Engineer: The site on this ThuA domain-containing protein from Phnomibacter mixes greasy side chains with charged loops, so our 71-residue minibinder has to bury one kind of surface without stranding polar groups on the other.

Target: MQLFRFLFAAFLFVAVSAPAQSLKGKRLLVFSKTAGFRHASISQGKQLFLQIAASERCKVDTTEDAGFFTPEKLEPYDVVVFLSTTGDVLNAAQQSAFQEYIRSGKSFLGIHAATDTEYDWPWFNQLVGGYFKDHPKPQTASFINLDSNHPATKFWPAVFSRFEEIYNIKSLQKDRLHFVLAVDETSYTGGNMDGFHPMAWCHTFEGGRAFYTALGHHPETYSDADFRQHILGALQWLLQS

Starting binder: MTEEEAKKEAEKIAEEIIKKAKESSSDDSDIELLSASMNISKDEDGPSLYLIILLRTKKNIKLILIRFKLK

Here is the predicted structure of the unmutated complex.
């Protein structure tokens, strides 16, 4: 039956390498304003992006000032990162500037609490792909690599363990998203997504690209080599022409 | 089991899952294969072959994960 070989074409394709997307000369704005809970890991997240700037020869600016969200100030950046933002962080004019930014073909990366952000802005739900609902206590769980070809996940095995604060998601944009990582709800307690529990995804949206990862609660995570590769791979995917 | 035995069994199971999904639907538009992959990974217990299937069924998404422990 040839269907099985078609189903595993992605497995065979993994044997054929392709050059990684360079970040050289790209500009990233890392935004971490909090109007709700402030994650201790924000400091380590900023450090990770500054390390990526050095190693990848790209430029990273970090800010907690929503005043950067004007057409003029956003224009130089190739990607805007919401690093564990929480609550209502942009006013109406700033929201409009960010919509124009994405509609002009620019990109978005959301990390962890980015889904705990802008609940009253339906456009943002579509961009980020879902909203934080609740979570159990941090636990070790099994994670499932849903795309062995995606630069953000291809270095992970099919199933692997991580200690994480695992978000349950509401308002998931299931019909639009490409899922790259899930958690096995049988491997821990407190999941409530009925057996399909995505933890990272991406899509194209209104001319731009968007990637989200629910990983990144703990400060220590930002020193992990695999988490760094996950973030670097997400940026590589986001910055493909 | 051996890697070859596991691959053969995984192929059989994948075909059965897709066939049953199509047969249980009165409308084929209700079933969409989103992805399928077969990967070998090692853990503390040694190598395993994983069959991972993602289906869209009636606006829901179903993840099927099957593990074959290798010798």
């Amino acid at each position: 039956m040839q269907l099985f070989r078609f189903l595993f074409a992605a497995f065979l394709f993994v044997a054929v390498s392709a050059p990684a997307q360079s970040l050289k000369g790209k500009r990233l704005l890392v935004f971490s304003k909090t109007a709700g809970f402030r994650h201790a890991s924000i400091s380590q997240g900023k450090q990770l992006f500054l390390q990526i700037a050095a190693s990848e020869r790209c430029k990273v600016d970090t800010t907690e000032d929503a005043g950067f969200f004007t057409p003029e100030k956003l224009e130089p950046y190739d990607v805007v990162v919401f690093l564990s933002t929480t609550g209502d962080v942009l006013n109406a004019a700033q929201q409009s500037a960010f919509q124009e930014y994405i509609r002009s073909g620019k990109s978005f990366l959301g990390i962890h609490a980015a889904t705990d952000t802008e609940y009253d802005w339906p456009w943002f739900n579509q961009l980020v792909g879902g909203y934080f609902k609740d979570h159990p206590k941090p636990q070790t769980a099994s994670f499932i690599n849903l795309d062995s070809n995606h630069p953000a996940t291809k270095f992970w095995p099919a199933v692997f363990s991580r200690f994480e604060e695992i978000y349950n998601i509401k308002s998931l944009q299931k019909d639009r998203l490409h899922f790259v990582l899930a958690v096995d709800e049988t491997s821990y307690t407190g999941g409530n997504m009925d057996g399909f529990h995505p933890m990272a995804w991406c899509h194209t949206f209104e001319g731009g690209r968007a990637f989200y990862t629910a990983l990144g609660h703990h400060p220590e995570t930002y020193s992990d080599a695999d988490f760094r590769q996950h973030i670097l791979g997400a940026l590589q995917w986001l910055l493909q022409s | 089991m051996t890697e070859e035995e596991a691959k053969k069994e995984a192929e059989k199971i994948a075909e059965e899952i897709i066939k049953k999904a199509k047969e249980s639907s009165s409308d084929d538009s209700d079933i969409e294969l989103l992805s399928a992959s077969m990967n070998i990974s090692k853990d503390e217990d040694g190598p395993s072959l994983y069959l991972i299937i993602l289906l869209r069924t009636k606006k829901n998404i179903k993840l099927i994960l099957i593990r074959f422990k290798l010798k």

Analyst: Nothing here comes from an assay; the structures and every effect on binding are model predictions. Each variant is compared with the baseline, the best design so far.

Engineer: What is predicted for binding with S to M at position 41 and R to Y at position 56 of the binder?

Analyst: Decline. On the binder's first strand, S41 hydrogen-bonds to the backbone of target A158, whereas methionine only rests against P157, A158 and V159. On the second strand, R56 bonds to the target's K174 backbone and forms a salt bridge with D175, whereas tyrosine touches and hydrogen-bonds to D175 alone. Losing polar links probably costs, but the substitutions cannot be judged separately.

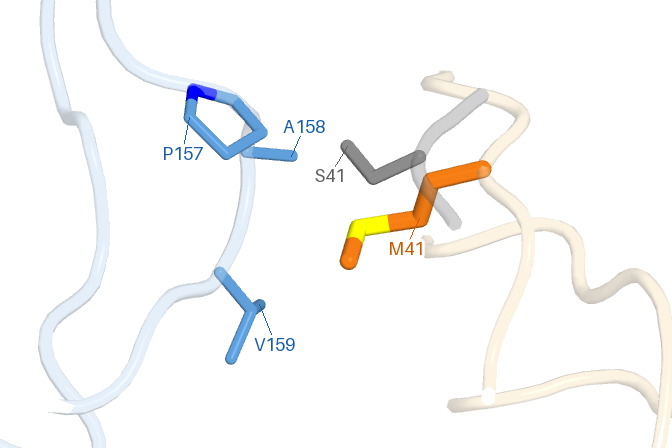
S to M at position 41 beside target P157, A158 and V159, with the old side chain gray, the new one orange and target residues blue. Throughout, dashed lines are the polar contacts of just the one model drawn; some don't hold up in repeat predictions, and the text doesn't count them.

Engineer: Is Y to L at position 50 favourable or unfavourable?

Analyst: Unfavourable, by prediction. Y50, on the second strand, covers target A158 and V159, while leucine reaches only V159. The binder also loses the S41 hydrogen bond and the contact of L65 with target I144, suggesting that the broad ring helps seat its neighbours.

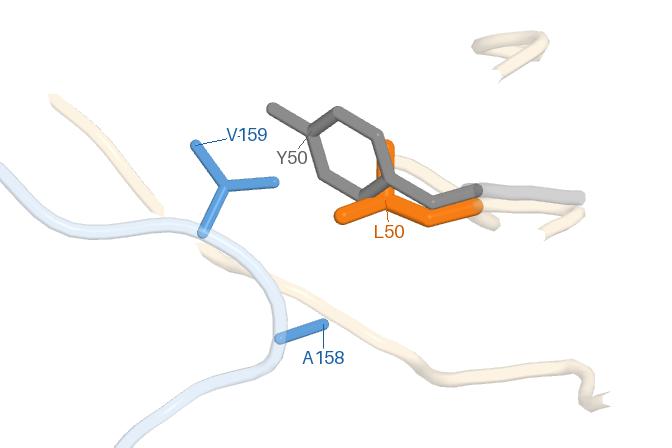
Y to L at position 50, with target A158 and V159.

Engineer: Does A to M at position 14 make a better binder?

Analyst: No, they're predicted to be on par. A14, in the first helix, touches target F4. Methionine finds no lasting partner, and binder E15 loses target M1, so these contacts seem to matter little.

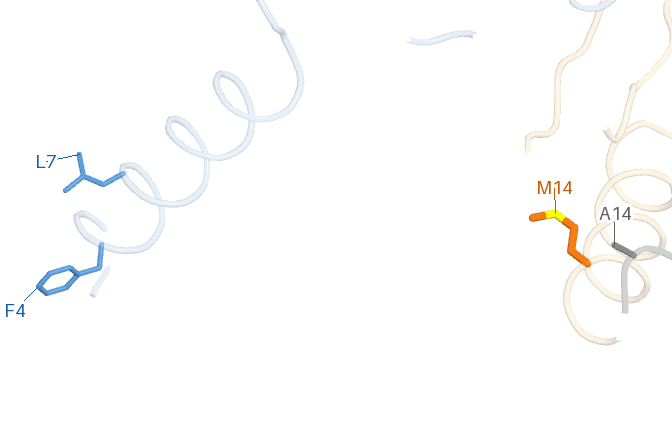
A to M at position 14, with target F4 and L7.

Engineer: Do K to H at position 59 and I to Q at position 61 weaken binding?

Analyst: Yes, it's predicted to be far weaker. Loop residue K59 only grazes target K174, but I61, on the third strand, nestles against K174, F179 and F196. The variant has no reliable placement, so its contacts are unknown. A polar amide plausibly suits those rings poorly, though histidine may contribute.

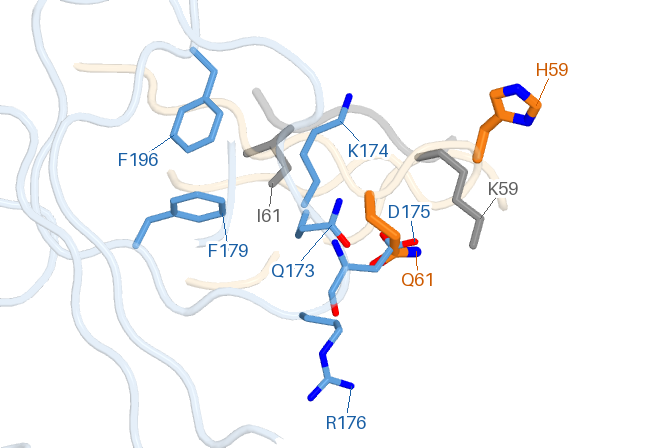
I to Q at position 61 and K to H at position 59, overlaid on the baseline pose near target K174, F179 and F196.

Engineer: Rate K to H at position 59 with L to E at position 65: helps, hurts or neutral?

Analyst: Hurts badly, in the model. L65, on the third strand, lies against target I144 and V159, and again no trustworthy pose emerges. Burying a carboxylate there should be costly, but histidine appears in both this variant and the previous one and is never tested alone.

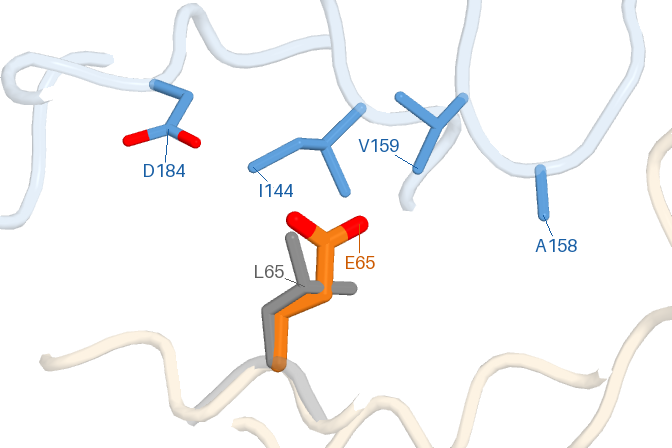
L to E at position 65, overlaid on the baseline pose near target I144 and V159.

Engineer: Up, down or flat after S to D at position 41 and L to E at position 63?

Analyst: Predicted binding is far down, with no dependable pose. Aspartate cannot normally donate a hydrogen bond as S41 can. L63, on the third strand, lightly brushes target I144, L146, A182, G195 and F196, a nonpolar setting for a charge. Either substitution could be responsible.

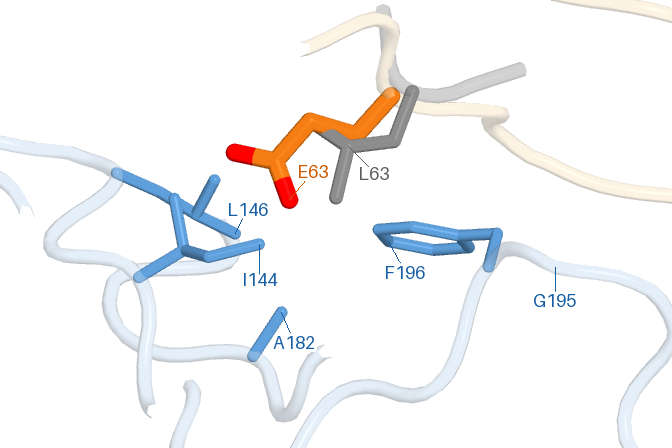
L to E at position 63, overlaid on the baseline pose near target I144, L146 and F196.

Engineer: A verdict on the predicted effect of L to Q at position 63?

Analyst: Decline. Glutamine settles against target F196, but the binder shifts and its L65 loses target I144. Even an uncharged polar group seems unwelcome where leucine sits loosely.

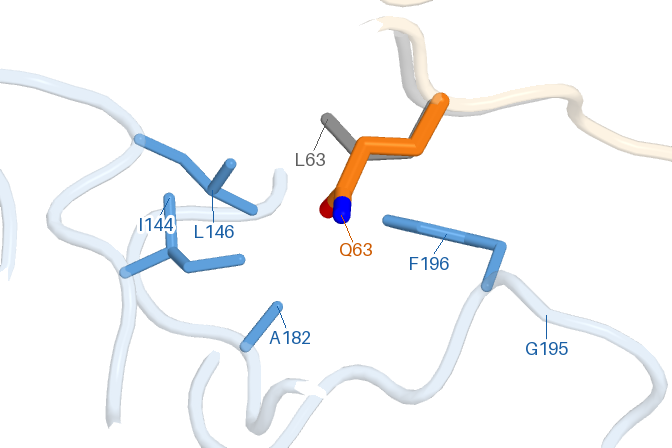
L to Q at position 63, with target I144, L146 and F196.

Engineer: Is K to R at position 59 favourable or unfavourable?

Analyst: Neither; the prediction looks neutral. A glancing contact with target K174 becomes a hydrogen bond through the binder's backbone, which needs no particular side chain. The positive charge remains.

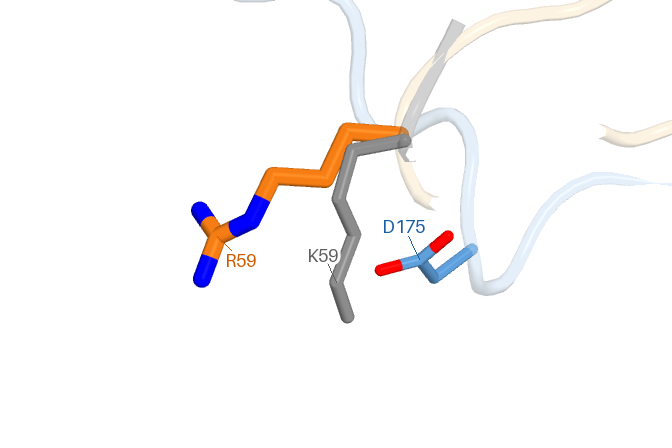
K to R at position 59, with target D175.

Engineer: Do E to L at position 11 and A to I at position 36 beat the baseline?

Analyst: No, the model puts them level. Helix residue E11 rests on target F4, and first-strand A36 skims target L7. Neither replacement holds a contact, so the added hydrocarbon apparently goes unused.

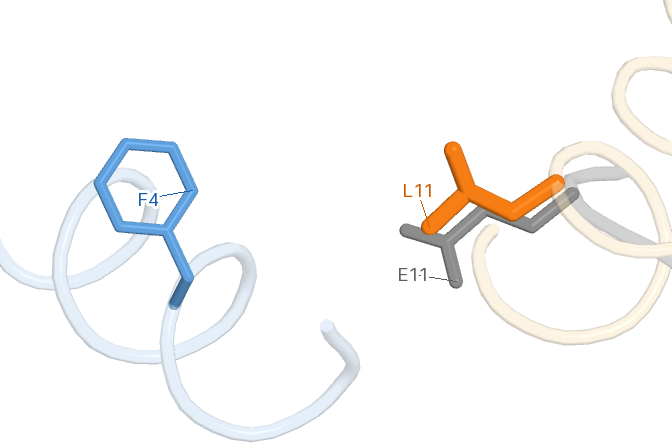
E to L at position 11, with target F4.

Engineer: Does E to D at position 11 weaken binding?

Analyst: No, predicted binding is about unchanged. The shorter aspartate hardly reaches target F4, another sign that this contact is dispensable.

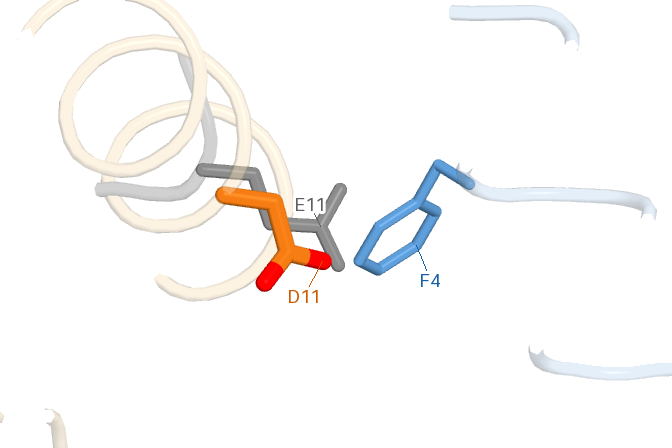
E to D at position 11, with target F4.

Engineer: Rate N to V at position 39 with S to Q at position 41.

Analyst: Helps, by prediction, and both enter the baseline. Valine keeps asparagine's contact with target A158 and generally suits a strand. Q41 hydrogen-bonds to the backbone of both A158 and V159, where serine reaches only A158. The longer amide may explain the gain, but neither substitution is isolated.

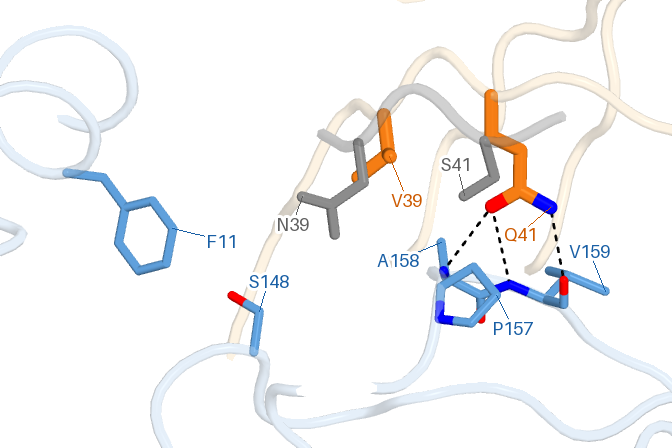
S to Q at position 41 and N to V at position 39, with target P157, A158 and V159.

Engineer: Up, down or flat after M to K at position 38 and L to I at position 63?

Analyst: Flat, in the model, so neither is kept. First-strand M38 touches target F8, and lysine lets go. Isoleucine keeps the F196 contact that L63 makes in this baseline and adds target L146. Both may be harmless, or their effects may cancel.

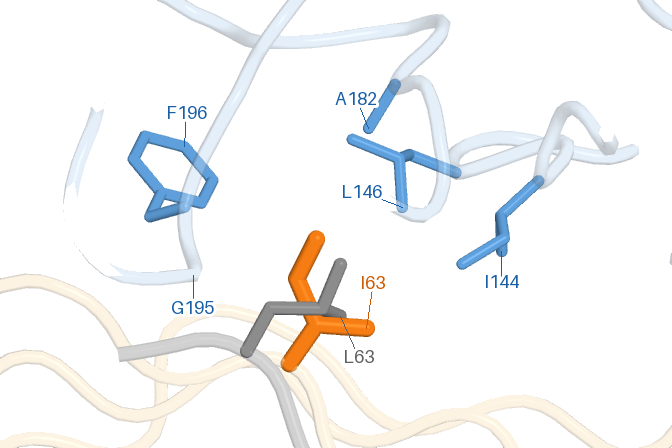
L to I at position 63, with target L146 and F196.

Engineer: What is expected from S to E at position 37?

Analyst: Improvement, and it joins the baseline. S37, on the first strand, has no regular partner. Glutamate reaches target S148 and hydrogen-bonds to its side chain and backbone as the pose shifts. Those bonds seem to outweigh the like charge of target D147 nearby.

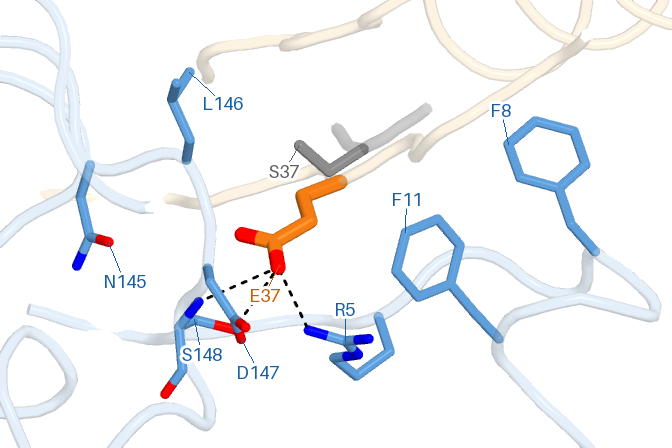
S to E at position 37, with target D147 and S148.

Engineer: Is D to P at position 28 favourable or unfavourable?

Analyst: Favourable, by prediction, so it's carried forward. The pose shifts, but neither residue at this loop position holds onto the target, so contacts don't explain the gain. Proline might stiffen the loop, or removing a charge might help.

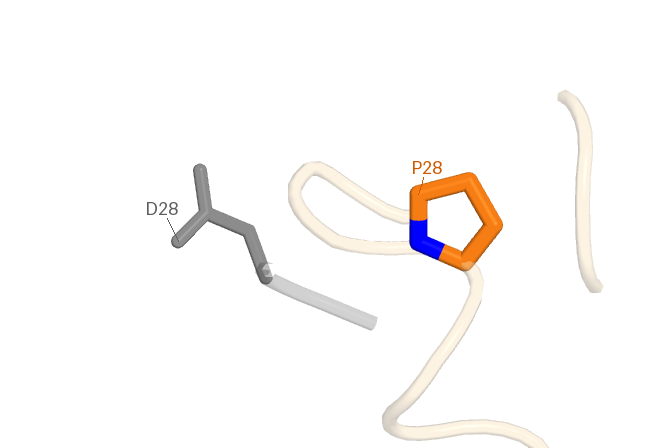
D to P at position 28, with the old binder overlaid on the new pose and no target residue near enough to draw.

Engineer: Does I to A at position 61 give a better binder?

Analyst: No, a far poorer one is predicted, with no credible pose. A methyl group presumably cannot fill isoleucine's place against target K174, F179 and F196. This lone substitution suggests that bulk matters here as well as nonpolar character.

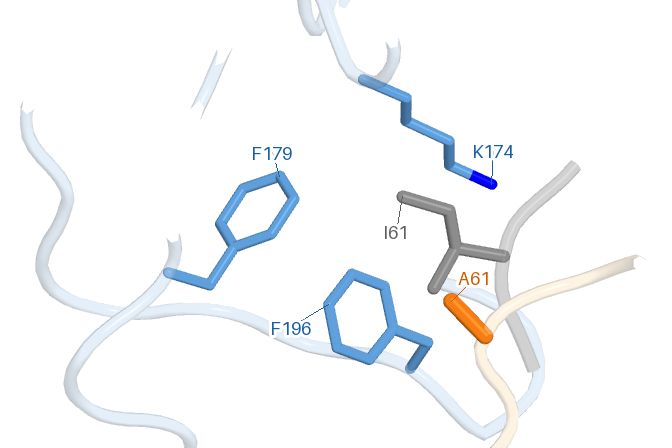
I to A at position 61, with target K174, F179 and F196.

Engineer: Which design comes out best?

Analyst: The one carrying P28, E37, V39 and Q41. It is predicted to bind far better than the start, with a confidently modelled interface.

Final binder: MTEEEAKKEAEKIAEEIIKKAKESSSDPSDIELLSAEMVIQKDEDGPSLYLIILLRTKKNIKLILIRFKLK

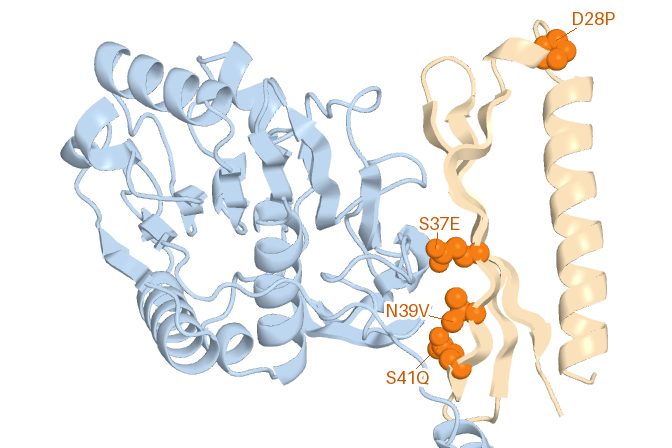
The final complex, with the target pale blue, the binder pale orange and side chains that differ from the start as orange spheres.

Engineer: What does this target want from a binder?

Analyst: The predictions favour a nonpolar strand face with hydrogen bonds around it. Binder I61 supplies bulk against target F179 and F196, leucine or isoleucine at 63 meets L146 and F196, and Y50 spans A158 and V159. Binder I52 and L65 cover target I144, and L54 adds to the cover on F196, though none of these is varied alone.

At the edges, the favoured design has E37 bonding to target S148, Q41 beside V39 bonding to the A158 and V159 backbone, and R56 pairing with D175. Proline is preferred over aspartate at binder position 28, while the helix contacts with target F4 appear optional. The predictions argue against shrinking the side chains at 50 and 61, against polar groups at 63 and, less directly, against placing them at 61 or 65.